# Editing a minibinder against Cas2

The target is Cas2 from Gammaproteobacteria, a CRISPR-associated endoribonuclease.

Target sequence: MAQPIIIYAVCFDISDDRIRRNVGKILLGYGDRVQESVFEIAVKTPYQLHQLIGQLRPLLEESDKLRFYRLCANCREQSHVIGEGRIADWPNAIIIC

The starting binder is a 63-residue helical miniprotein: SSRIEEVKKALKKINPDAAEIFEILLDQFEGDDEDDEEILKKVLKRLKRYYPEVREIIDEFLS

This is the structural model for those sequences.
């Protein structure tokens, strides 16, 4: 059956280039970079998000920050972009076959 | 073929996620201009902090 997806904007402040690159590589497995320090990702369940966070924590230093902002479908539809780029265009559900 | 490969194989048998993070951390710390053994120790200590189920095998490698 179709499962709803959960969309997040992930914003980070990471000064070390190697850490920032590795965080980006992991996040690319879940979505797209939409700005230098911002990703839009999709997870199938809250548990999957918890696992993603668990993958990221060991990579970070104490001064590094990440924020996950949940984006509901209505919020995404009412969001705007100025300049080149797009608001994440994810389906409401991912069909597992 | 090195001690790193031995650690990777042991971690993967217990927790594949831990093994993946181990490799990522190795890459991360290589930029610190430390010798390979010091880098390995730093990575293992950090991994032990976040992955309790691999703590015992990590302690064996650190001893």
């Amino acid at each position: 059956m179709a499962q709803p997806i959960i969309i997040y904007a992930v914003c980070f402040d990471i000064s070390d280039d190697r850490i920032r690159r590795n965080v980006g590589k992991i996040l690319l497995g879940y979505g797209d970079r939409v700005q230098e320090s911002v990703f839009e990702i999709a997870v199938k369940t809250p548990y999957q998000l918890h696992q993603l966070i668990g993958q990221l924590r060991p990579l970070l230093e104490e001064s590094d920050k990440l924020r996950f902002y949940r984006l509901c479908a209505n919020c995404r539809e009412q969001s705007h972009v100025i300049g080149e780029g797009r608001i994440a265009d994810w389906p409401n559900a991912i069909i597992i076959c | 073929s090195s001690r790193i490969e031995e650690v990777k194989k042991a971690l993967k048998k217990i927790n594949p996620d831990a093994a993946e993070i181990f490799e990522i951390l190795l890459d991360q710390f290589e930029g610190d201009d430390e010798d390979d053994e010091e880098i390995l120790k730093k990575v293992l200590k950090r991994l032990k902090r976040y992955y309790p189920e691999v703590r015992e095998i990590i302690d064996e490698f650190l001893s």

The site is mostly helical. One target stretch supplies Arg18, Ile19, Arg21 and Asn22, and another runs from Gln51 through Pro58 and Leu59 into a loop holding Leu60 and Glu61. The binder faces them with its second and third helices.

All structures and binding effects here come from computation, not measurement. Each mutant is built on the best design so far, called the current lead, and edited positions always belong to the binder.

## 1. Positions 21, 27 and 51

The mutant combining isoleucine 21 to asparagine, aspartate 27 to asparagine and tyrosine 51 to isoleucine is predicted to lose much affinity. In the starting design, Ile21 packs against target Gln55 and Pro58, Asp27 forms a salt bridge with target Arg21, and Tyr51 only grazes the site. The mutant cannot be placed reliably on the target. Losing both a nonpolar contact and a charge pair is a plausible cause.

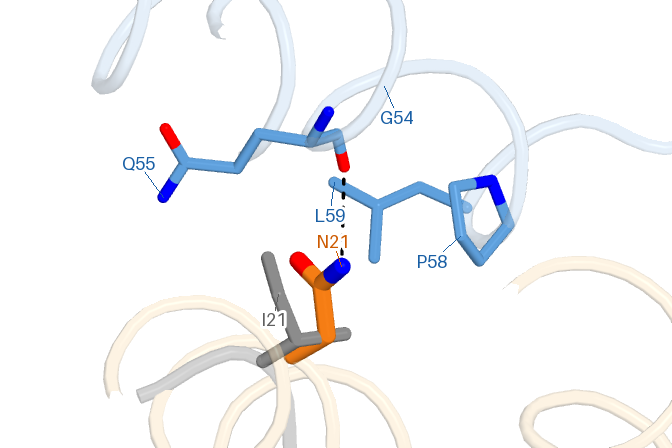
Isoleucine 21 to asparagine near target Gln55, Pro58 and Leu59, with the old side chain gray, the new one orange and target residues blue. Here and below, any dashes link polar atoms that lie close in one sampled model; the text goes by what most predictions agree on, which may be fewer bonds.

## 2. Position 25

Relative to the current lead, leucine 25 to serine weakens the predicted interaction. Leu25 rests against target Leu59, and with serine no dependable pose emerges. A small polar side chain probably cannot replace that hydrophobic contact.

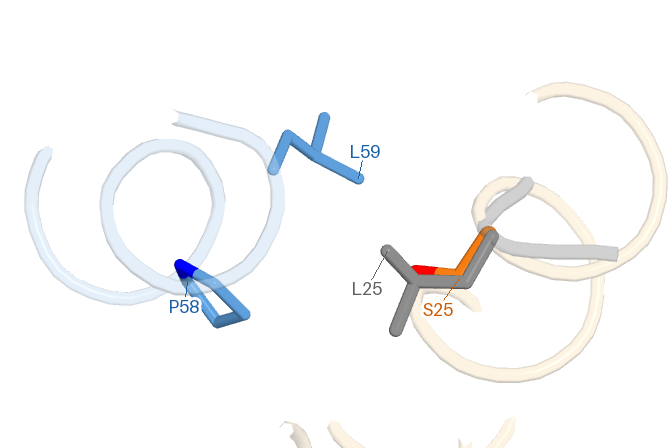
Leucine 25 to serine beside target Pro58 and Leu59.

## 3. Positions 24, 28 and 50

With isoleucine 24 to alanine, glutamine 28 to isoleucine and tyrosine 50 to histidine, the binder is expected to bind more strongly. This mutant becomes the current lead.

Ala24 keeps the packing on target Asn22 and Leu59, and His50 keeps that on target Arg57 and Pro58. Ile28 gives up glutamine's hydrogen bonds to target Asn22 and the Leu59 backbone, but extends its packing from Ile19 and Leu59 to Arg18 and Asn22. Binder Asp27 gains a hydrogen bond to target Asn22, while binder Arg46 loses one to the target's Leu60 backbone. Broader nonpolar packing may outweigh the losses, though no edit can be credited alone.

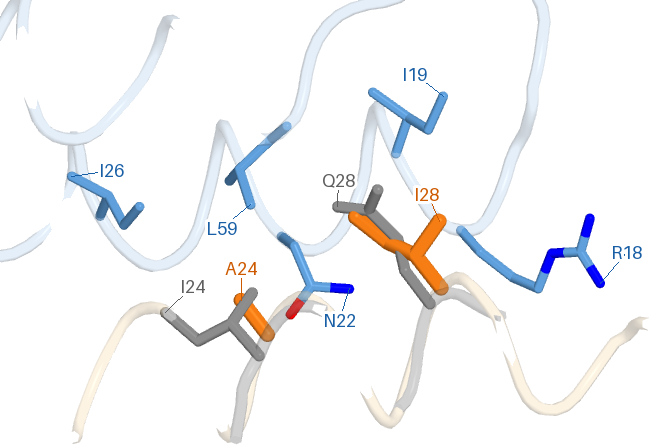
Glutamine 28 to isoleucine and isoleucine 24 to alanine among target Arg18, Ile19, Asn22 and Leu59.

## 4. Positions 20, 25 and 27

Together, glutamate 20 to proline, leucine 25 to asparagine and aspartate 27 to glutamine sharply reduce predicted affinity. The lead's Glu20 hydrogen-bonds to target Gln55, but the mutant has no trustworthy pose. Each edit is suspect: proline disrupts helices, asparagine puts a polar group by target Leu59, and glutamine lacks the charge that pairs with target Arg21.

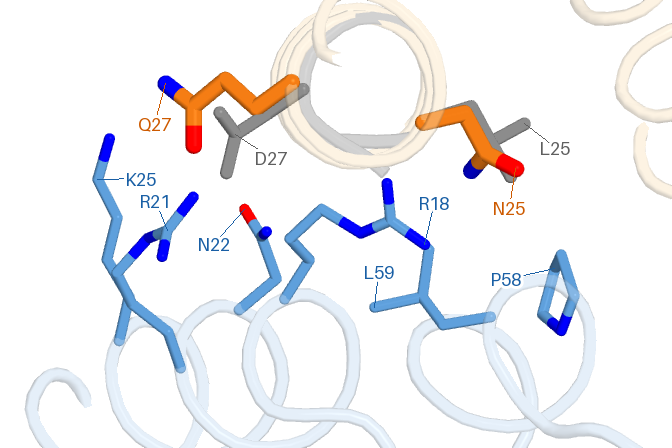
Aspartate 27 to glutamine and leucine 25 to asparagine, overlaid on the earlier pose near target Arg21, Asn22 and Leu59.

## 5. Position 25

Leucine 25 to isoleucine makes the modelled interaction much weaker than the current lead's. Both side chains pack on target Leu59, so the contacts do not explain the drop. Isoleucine branches closer to the backbone and may fit less well, which suggests that shape matters here as well as hydrophobicity.

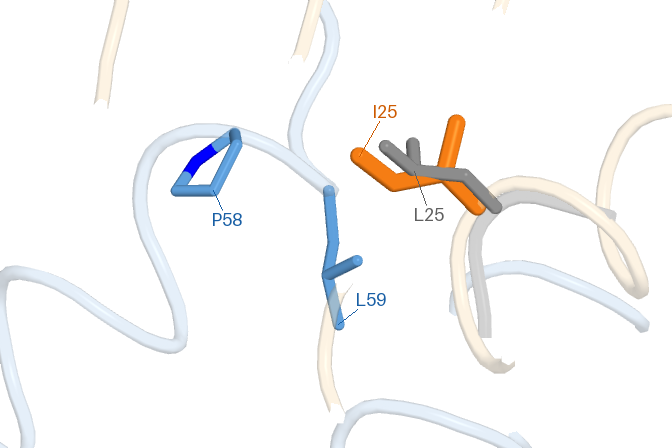
Leucine 25 to isoleucine beside target Pro58 and Leu59.

## 6. Positions 21, 24 and 25

If the binder takes isoleucine 21 to leucine, alanine 24 to valine and leucine 25 to phenylalanine, it is predicted to bind far less strongly. In the lead, these positions cover target Asn22, Gln55, Pro58 and Leu59. The replacements remain nonpolar, yet the mutant's placement is uncertain. Added bulk and altered branching may crowd a close fit.

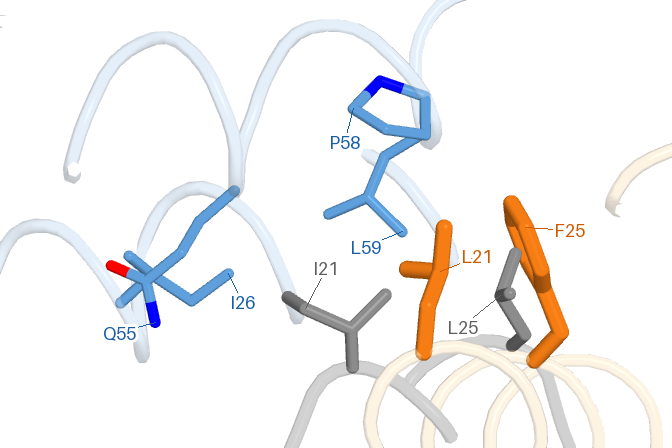
Isoleucine 21 to leucine and leucine 25 to phenylalanine near target Gln55, Pro58 and Leu59.

## 7. Positions 17 and 51

The mutant with aspartate 17 to lysine and tyrosine 51 to asparagine has lower computed affinity. Asp17 brushes target Gln51 and Gln55, whereas Lys17 brushes Tyr30 and Gln55. Asn51 keeps a faint contact with target Pro58 but loses tyrosine's with Gly54 and Gln55. Such marginal contacts offer no clear explanation.

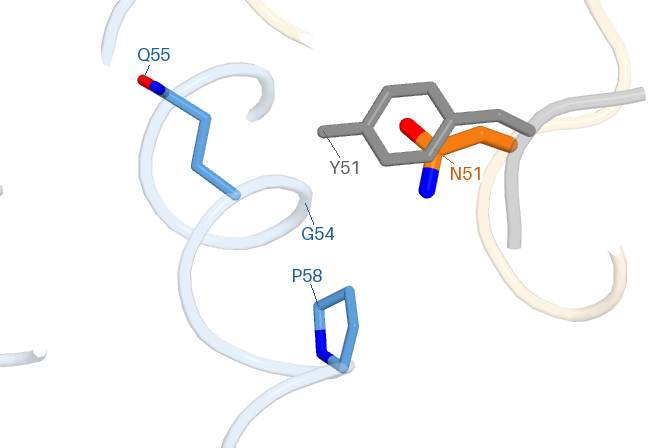
Tyrosine 51 to asparagine near target Gly54, Gln55 and Pro58.

## 8. Positions 17, 28 and 30

Compared with the current lead, aspartate 17 to tyrosine, isoleucine 28 to threonine and glutamate 30 to aspartate greatly weaken the predicted interaction. No reliable pose is found. Asp17 and Glu30 hardly reach the target, while Ile28 packs broadly, so a smaller, more polar threonine facing target Ile19 and Leu59 is the likeliest cause, though it is not tested alone.

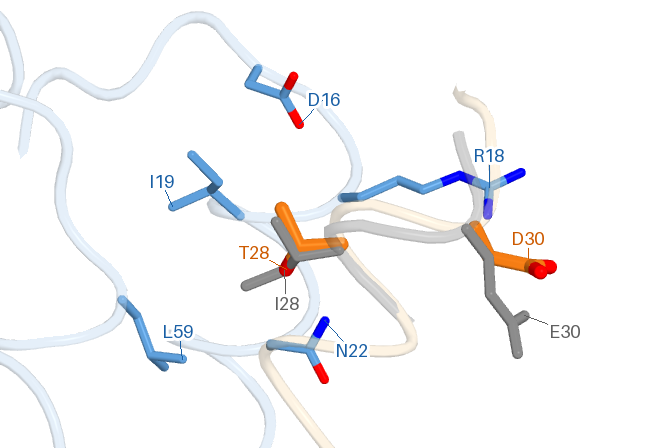
Isoleucine 28 to threonine and glutamate 30 to aspartate near target Arg18, Ile19, Asn22 and Leu59.

## 9. Position 50

Edited by histidine 50 to isoleucine, the binder is expected to bind much less strongly. His50 lies against target Arg57 and Pro58, as tyrosine did originally, but isoleucine yields no convincing complex. A flat ring may suit this surface better than a branched aliphatic chain.

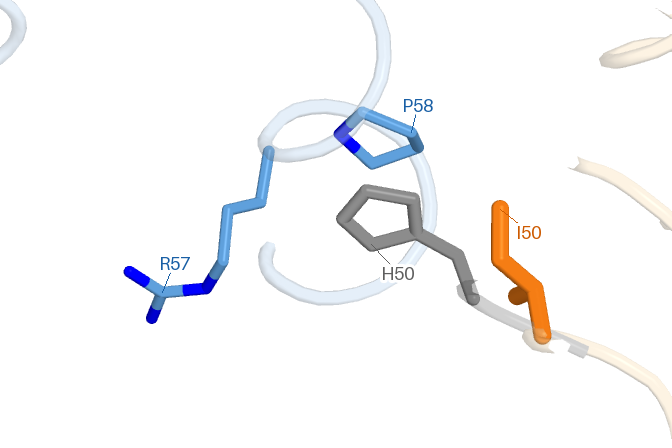
Histidine 50 to isoleucine beside target Arg57 and Pro58.

## 10. Positions 21 and 31

Isoleucine 21 to tyrosine with glycine 31 to alanine is a strongly affinity-reducing change in the prediction, and leaves the pose unresolved. Tyrosine may be too large for the space Ile21 occupies by target Gln55 and Pro58. Gly31 only skims target Arg18, but replacing it could also strain its loop.

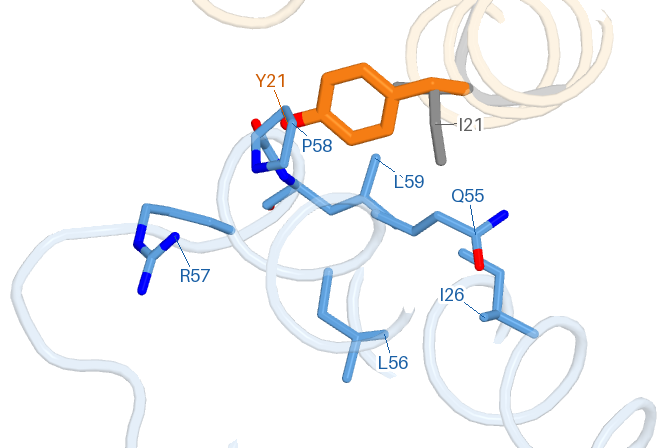
Isoleucine 21 to tyrosine, overlaid on the earlier pose near target Gln55, Pro58 and Leu59.

## 11. Position 51

Against the current lead, tyrosine 51 to alanine makes the computed interaction weaker. This loop position loses its light contacts with target Gly54, Gln55 and Pro58. The backbone of binder Asp27 gains a hydrogen bond to target Arg18, apparently without making up the difference.

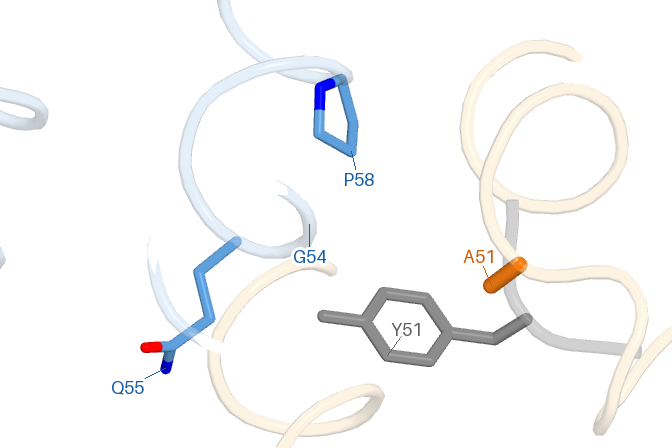
Tyrosine 51 to alanine near target Gly54, Gln55 and Pro58.

## 12. Positions 24 and 27

With alanine 24 to serine and aspartate 27 to asparagine, the binder is predicted to bind far less strongly. Ser24 still packs on target Leu59 but no longer on Asn22. Asn27 hydrogen-bonds to target Arg21 and Asn22, yet being neutral it cannot keep the salt bridge. Either the lost charge or a hydroxyl beside the target's leucine could be costly.

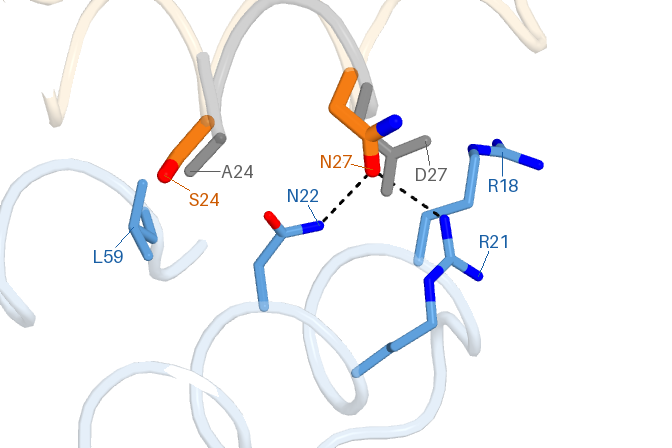
Aspartate 27 to asparagine and alanine 24 to serine near target Arg21, Asn22 and Leu59.

## 13. Position 51

Tyrosine 51 to serine is an affinity-enhancing change in the modelled complex, and this mutant becomes the current lead.

Ser51 makes no lasting target contact, but its neighbours shift. Binder Leu25 now packs on target Pro58, and binder Arg46 adds hydrogen bonds to the backbone of target Leu59 and Leu60, while binder His50 loses its packing on target Arg57 and Pro58. Alanine also removes the ring and fares worse, so smallness alone is not the reason. Serine's hydroxyl may favor a different loop shape.

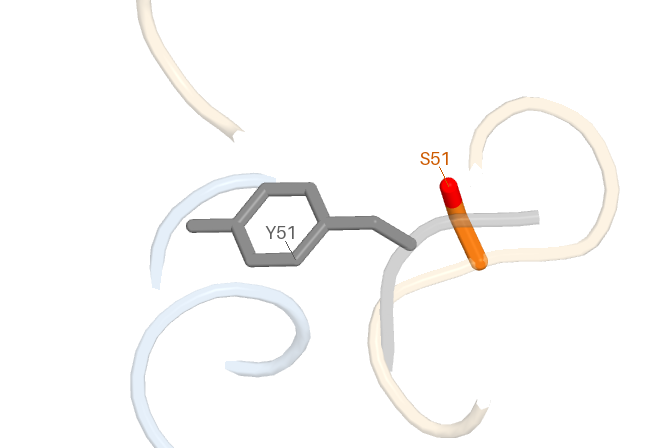
Tyrosine 51 to serine, with the old binder overlaid on the new pose and no target residue near enough to draw.

## 14. Positions 27, 28 and 30

Relative to the current lead, aspartate 27 to glutamate, isoleucine 28 to methionine and glutamate 30 to glutamine make the predicted interaction much weaker. Glu27 keeps the charge but loses the bonds to target Arg21 and Asn22, merely grazing Arg18. Met28 packs only on target Ile19, with its backbone hydrogen-bonded to Arg18. Gln30 loses a faint contact with that arginine, and binder Ala24 comes away from target Asn22 and Leu59. The longer side chains at 27 and 28 may unseat the helix.

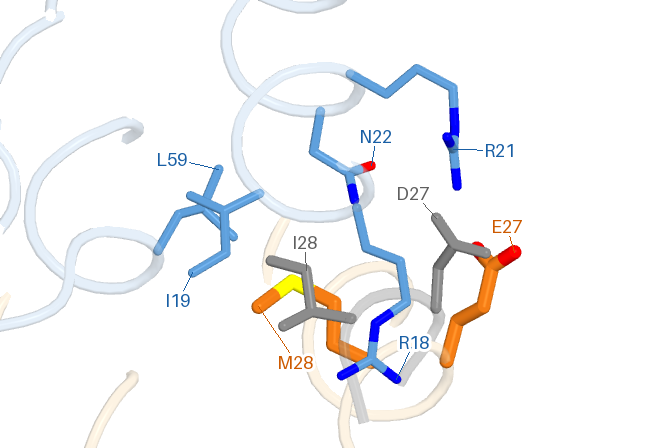
Isoleucine 28 to methionine and aspartate 27 to glutamate near target Arg18, Ile19, Arg21 and Asn22.

## 15. Positions 30 and 46

Given glutamate 30 to methionine and arginine 46 to phenylalanine, the binder is expected to bind much less strongly, and it finds no reliable pose. Glu30 is peripheral, but Arg46 hydrogen-bonds to the backbone of target Pro58, Leu59 and Leu60. A phenylalanine side chain cannot donate those bonds.

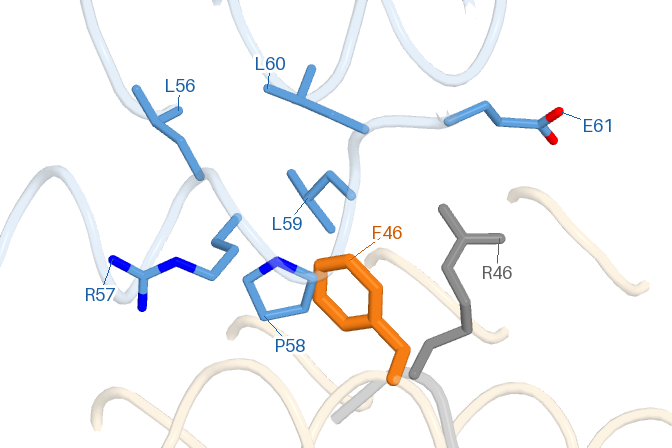
Arginine 46 to phenylalanine, overlaid on the earlier pose near target Pro58, Leu59, Leu60 and Glu61.

## 16. Position 46

Arginine 46 to tyrosine alone greatly reduces predicted affinity, again leaving the placement uncertain. Arginine's positively charged tip can engage several backbone carbonyls at once. Tyrosine's hydroxyl, on a rigid ring, probably cannot do the same for the target's Pro58 to Leu60 segment.

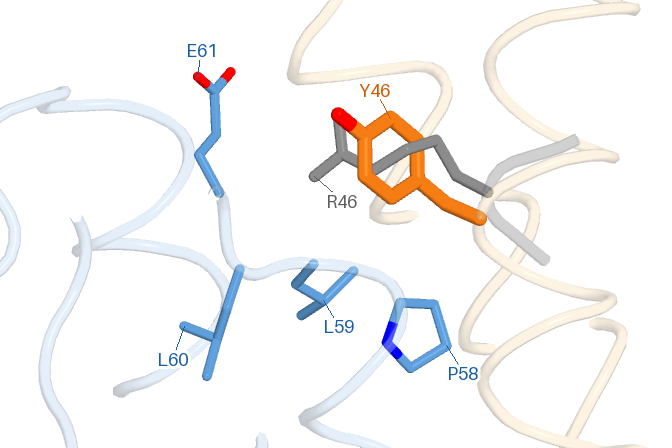
Arginine 46 to tyrosine, overlaid on the earlier pose near target Pro58, Leu59, Leu60 and Glu61.

## 17. Positions 28 and 46

Isoleucine 28 to tyrosine with arginine 46 to tyrosine makes the modelled interaction far weaker than the current lead's, with no credible pose. A ring at 28 might crowd target Ile19 and Leu59. However, the edit at 46 is damaging by itself, so this mutant says little about position 28.

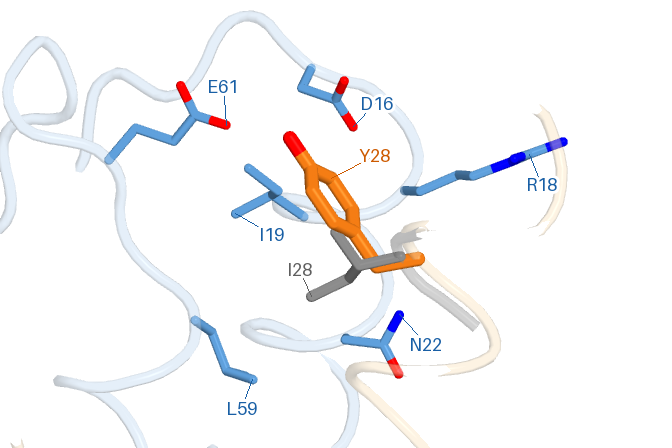
Isoleucine 28 to tyrosine, overlaid on the earlier pose near target Arg18, Ile19, Asn22 and Leu59.

## 18. Positions 17 and 21

If edited by aspartate 17 to asparagine and isoleucine 21 to valine, the binder is predicted to bind more strongly. This mutant becomes the current lead.

Where Asp17 just brushes target Gln51, Asn17 packs on Gln51 and Gln55, and its backbone hydrogen-bonds to Gln55. Val21 keeps the packing on target Gln55 and Pro58. Binder Glu20 regains its hydrogen bond to target Gln55, and binder Arg46 forms a salt bridge with target Glu61. A neutral amide and a smaller nonpolar neighbour may let the helix settle closer, but their contributions cannot be separated.

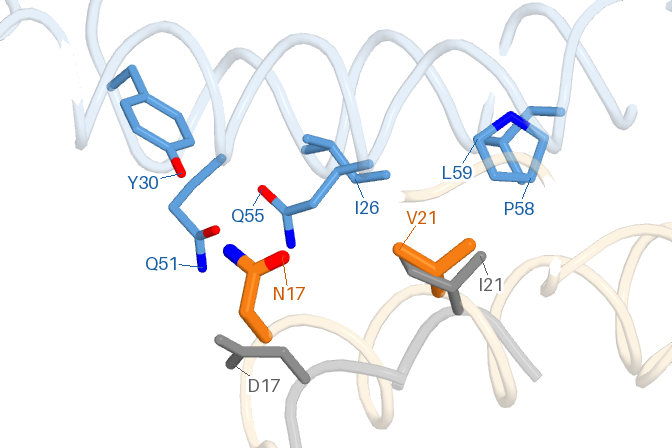
Isoleucine 21 to valine and aspartate 17 to asparagine near target Gln51, Gln55 and Pro58.

## 19. Position 39

Isoleucine 39 to threonine is roughly affinity-neutral in the computed complex. Neither residue makes steady contact with the target from this spot in the third helix, which fits the lack of effect. The edit is not carried forward.

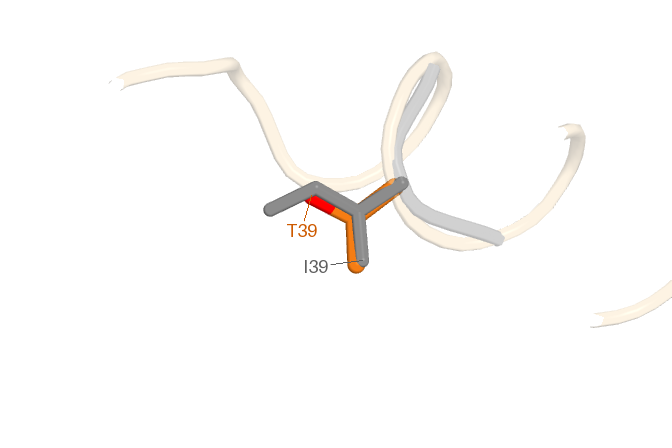
Isoleucine 39 to threonine, with no target residue near enough to draw.

## What this target wants from a binder

The best design is mutant 18, which keeps the edits of mutants 3 and 13. It is predicted to bind far more strongly than the start, with a confidently modelled interface.

Final sequence: SSRIEEVKKALKKINPNAAEVFEALLDIFEGDDEDDEEILKKVLKRLKRHSPEVREIIDEFLS

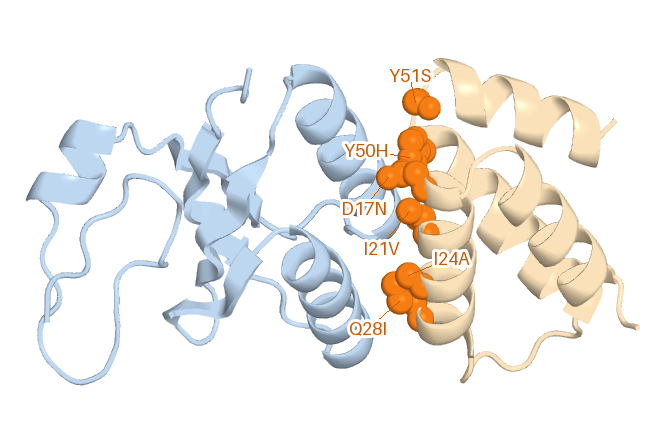
The whole final complex, with the target pale blue, the binder pale orange and side chains that differ from the start as orange spheres.

The predictions favor a compact nonpolar face on the binder's second helix. Val21, Ala24, Leu25 and Ile28 cover target Pro58, Leu59, Ile19 and their neighbours. Leucine is the preferred shape at 25, where even isoleucine does poorly.

They also favor specific polar partners around that face. The short, acidic Asp27 pairs with target Arg21 and Asn22, while binder Asn17 and Glu20 meet target Gln55. On the third helix, Arg46 bonds to the backbone of target Pro58 to Leu60 and pairs with Glu61. Binder Arg49 lies against target Arg57 and Pro58, and His50 packs on target Gly54. Serine does best among the residues tried at 51, apparently indirectly.

The predictions argue against polar or bulkier residues in the nonpolar face, neutralizing or lengthening Asp27, isoleucine at 50 and aromatic replacements for Arg46. The firmest warnings come from the single edits at 25, 46 and 50, since the others rest on combined edits.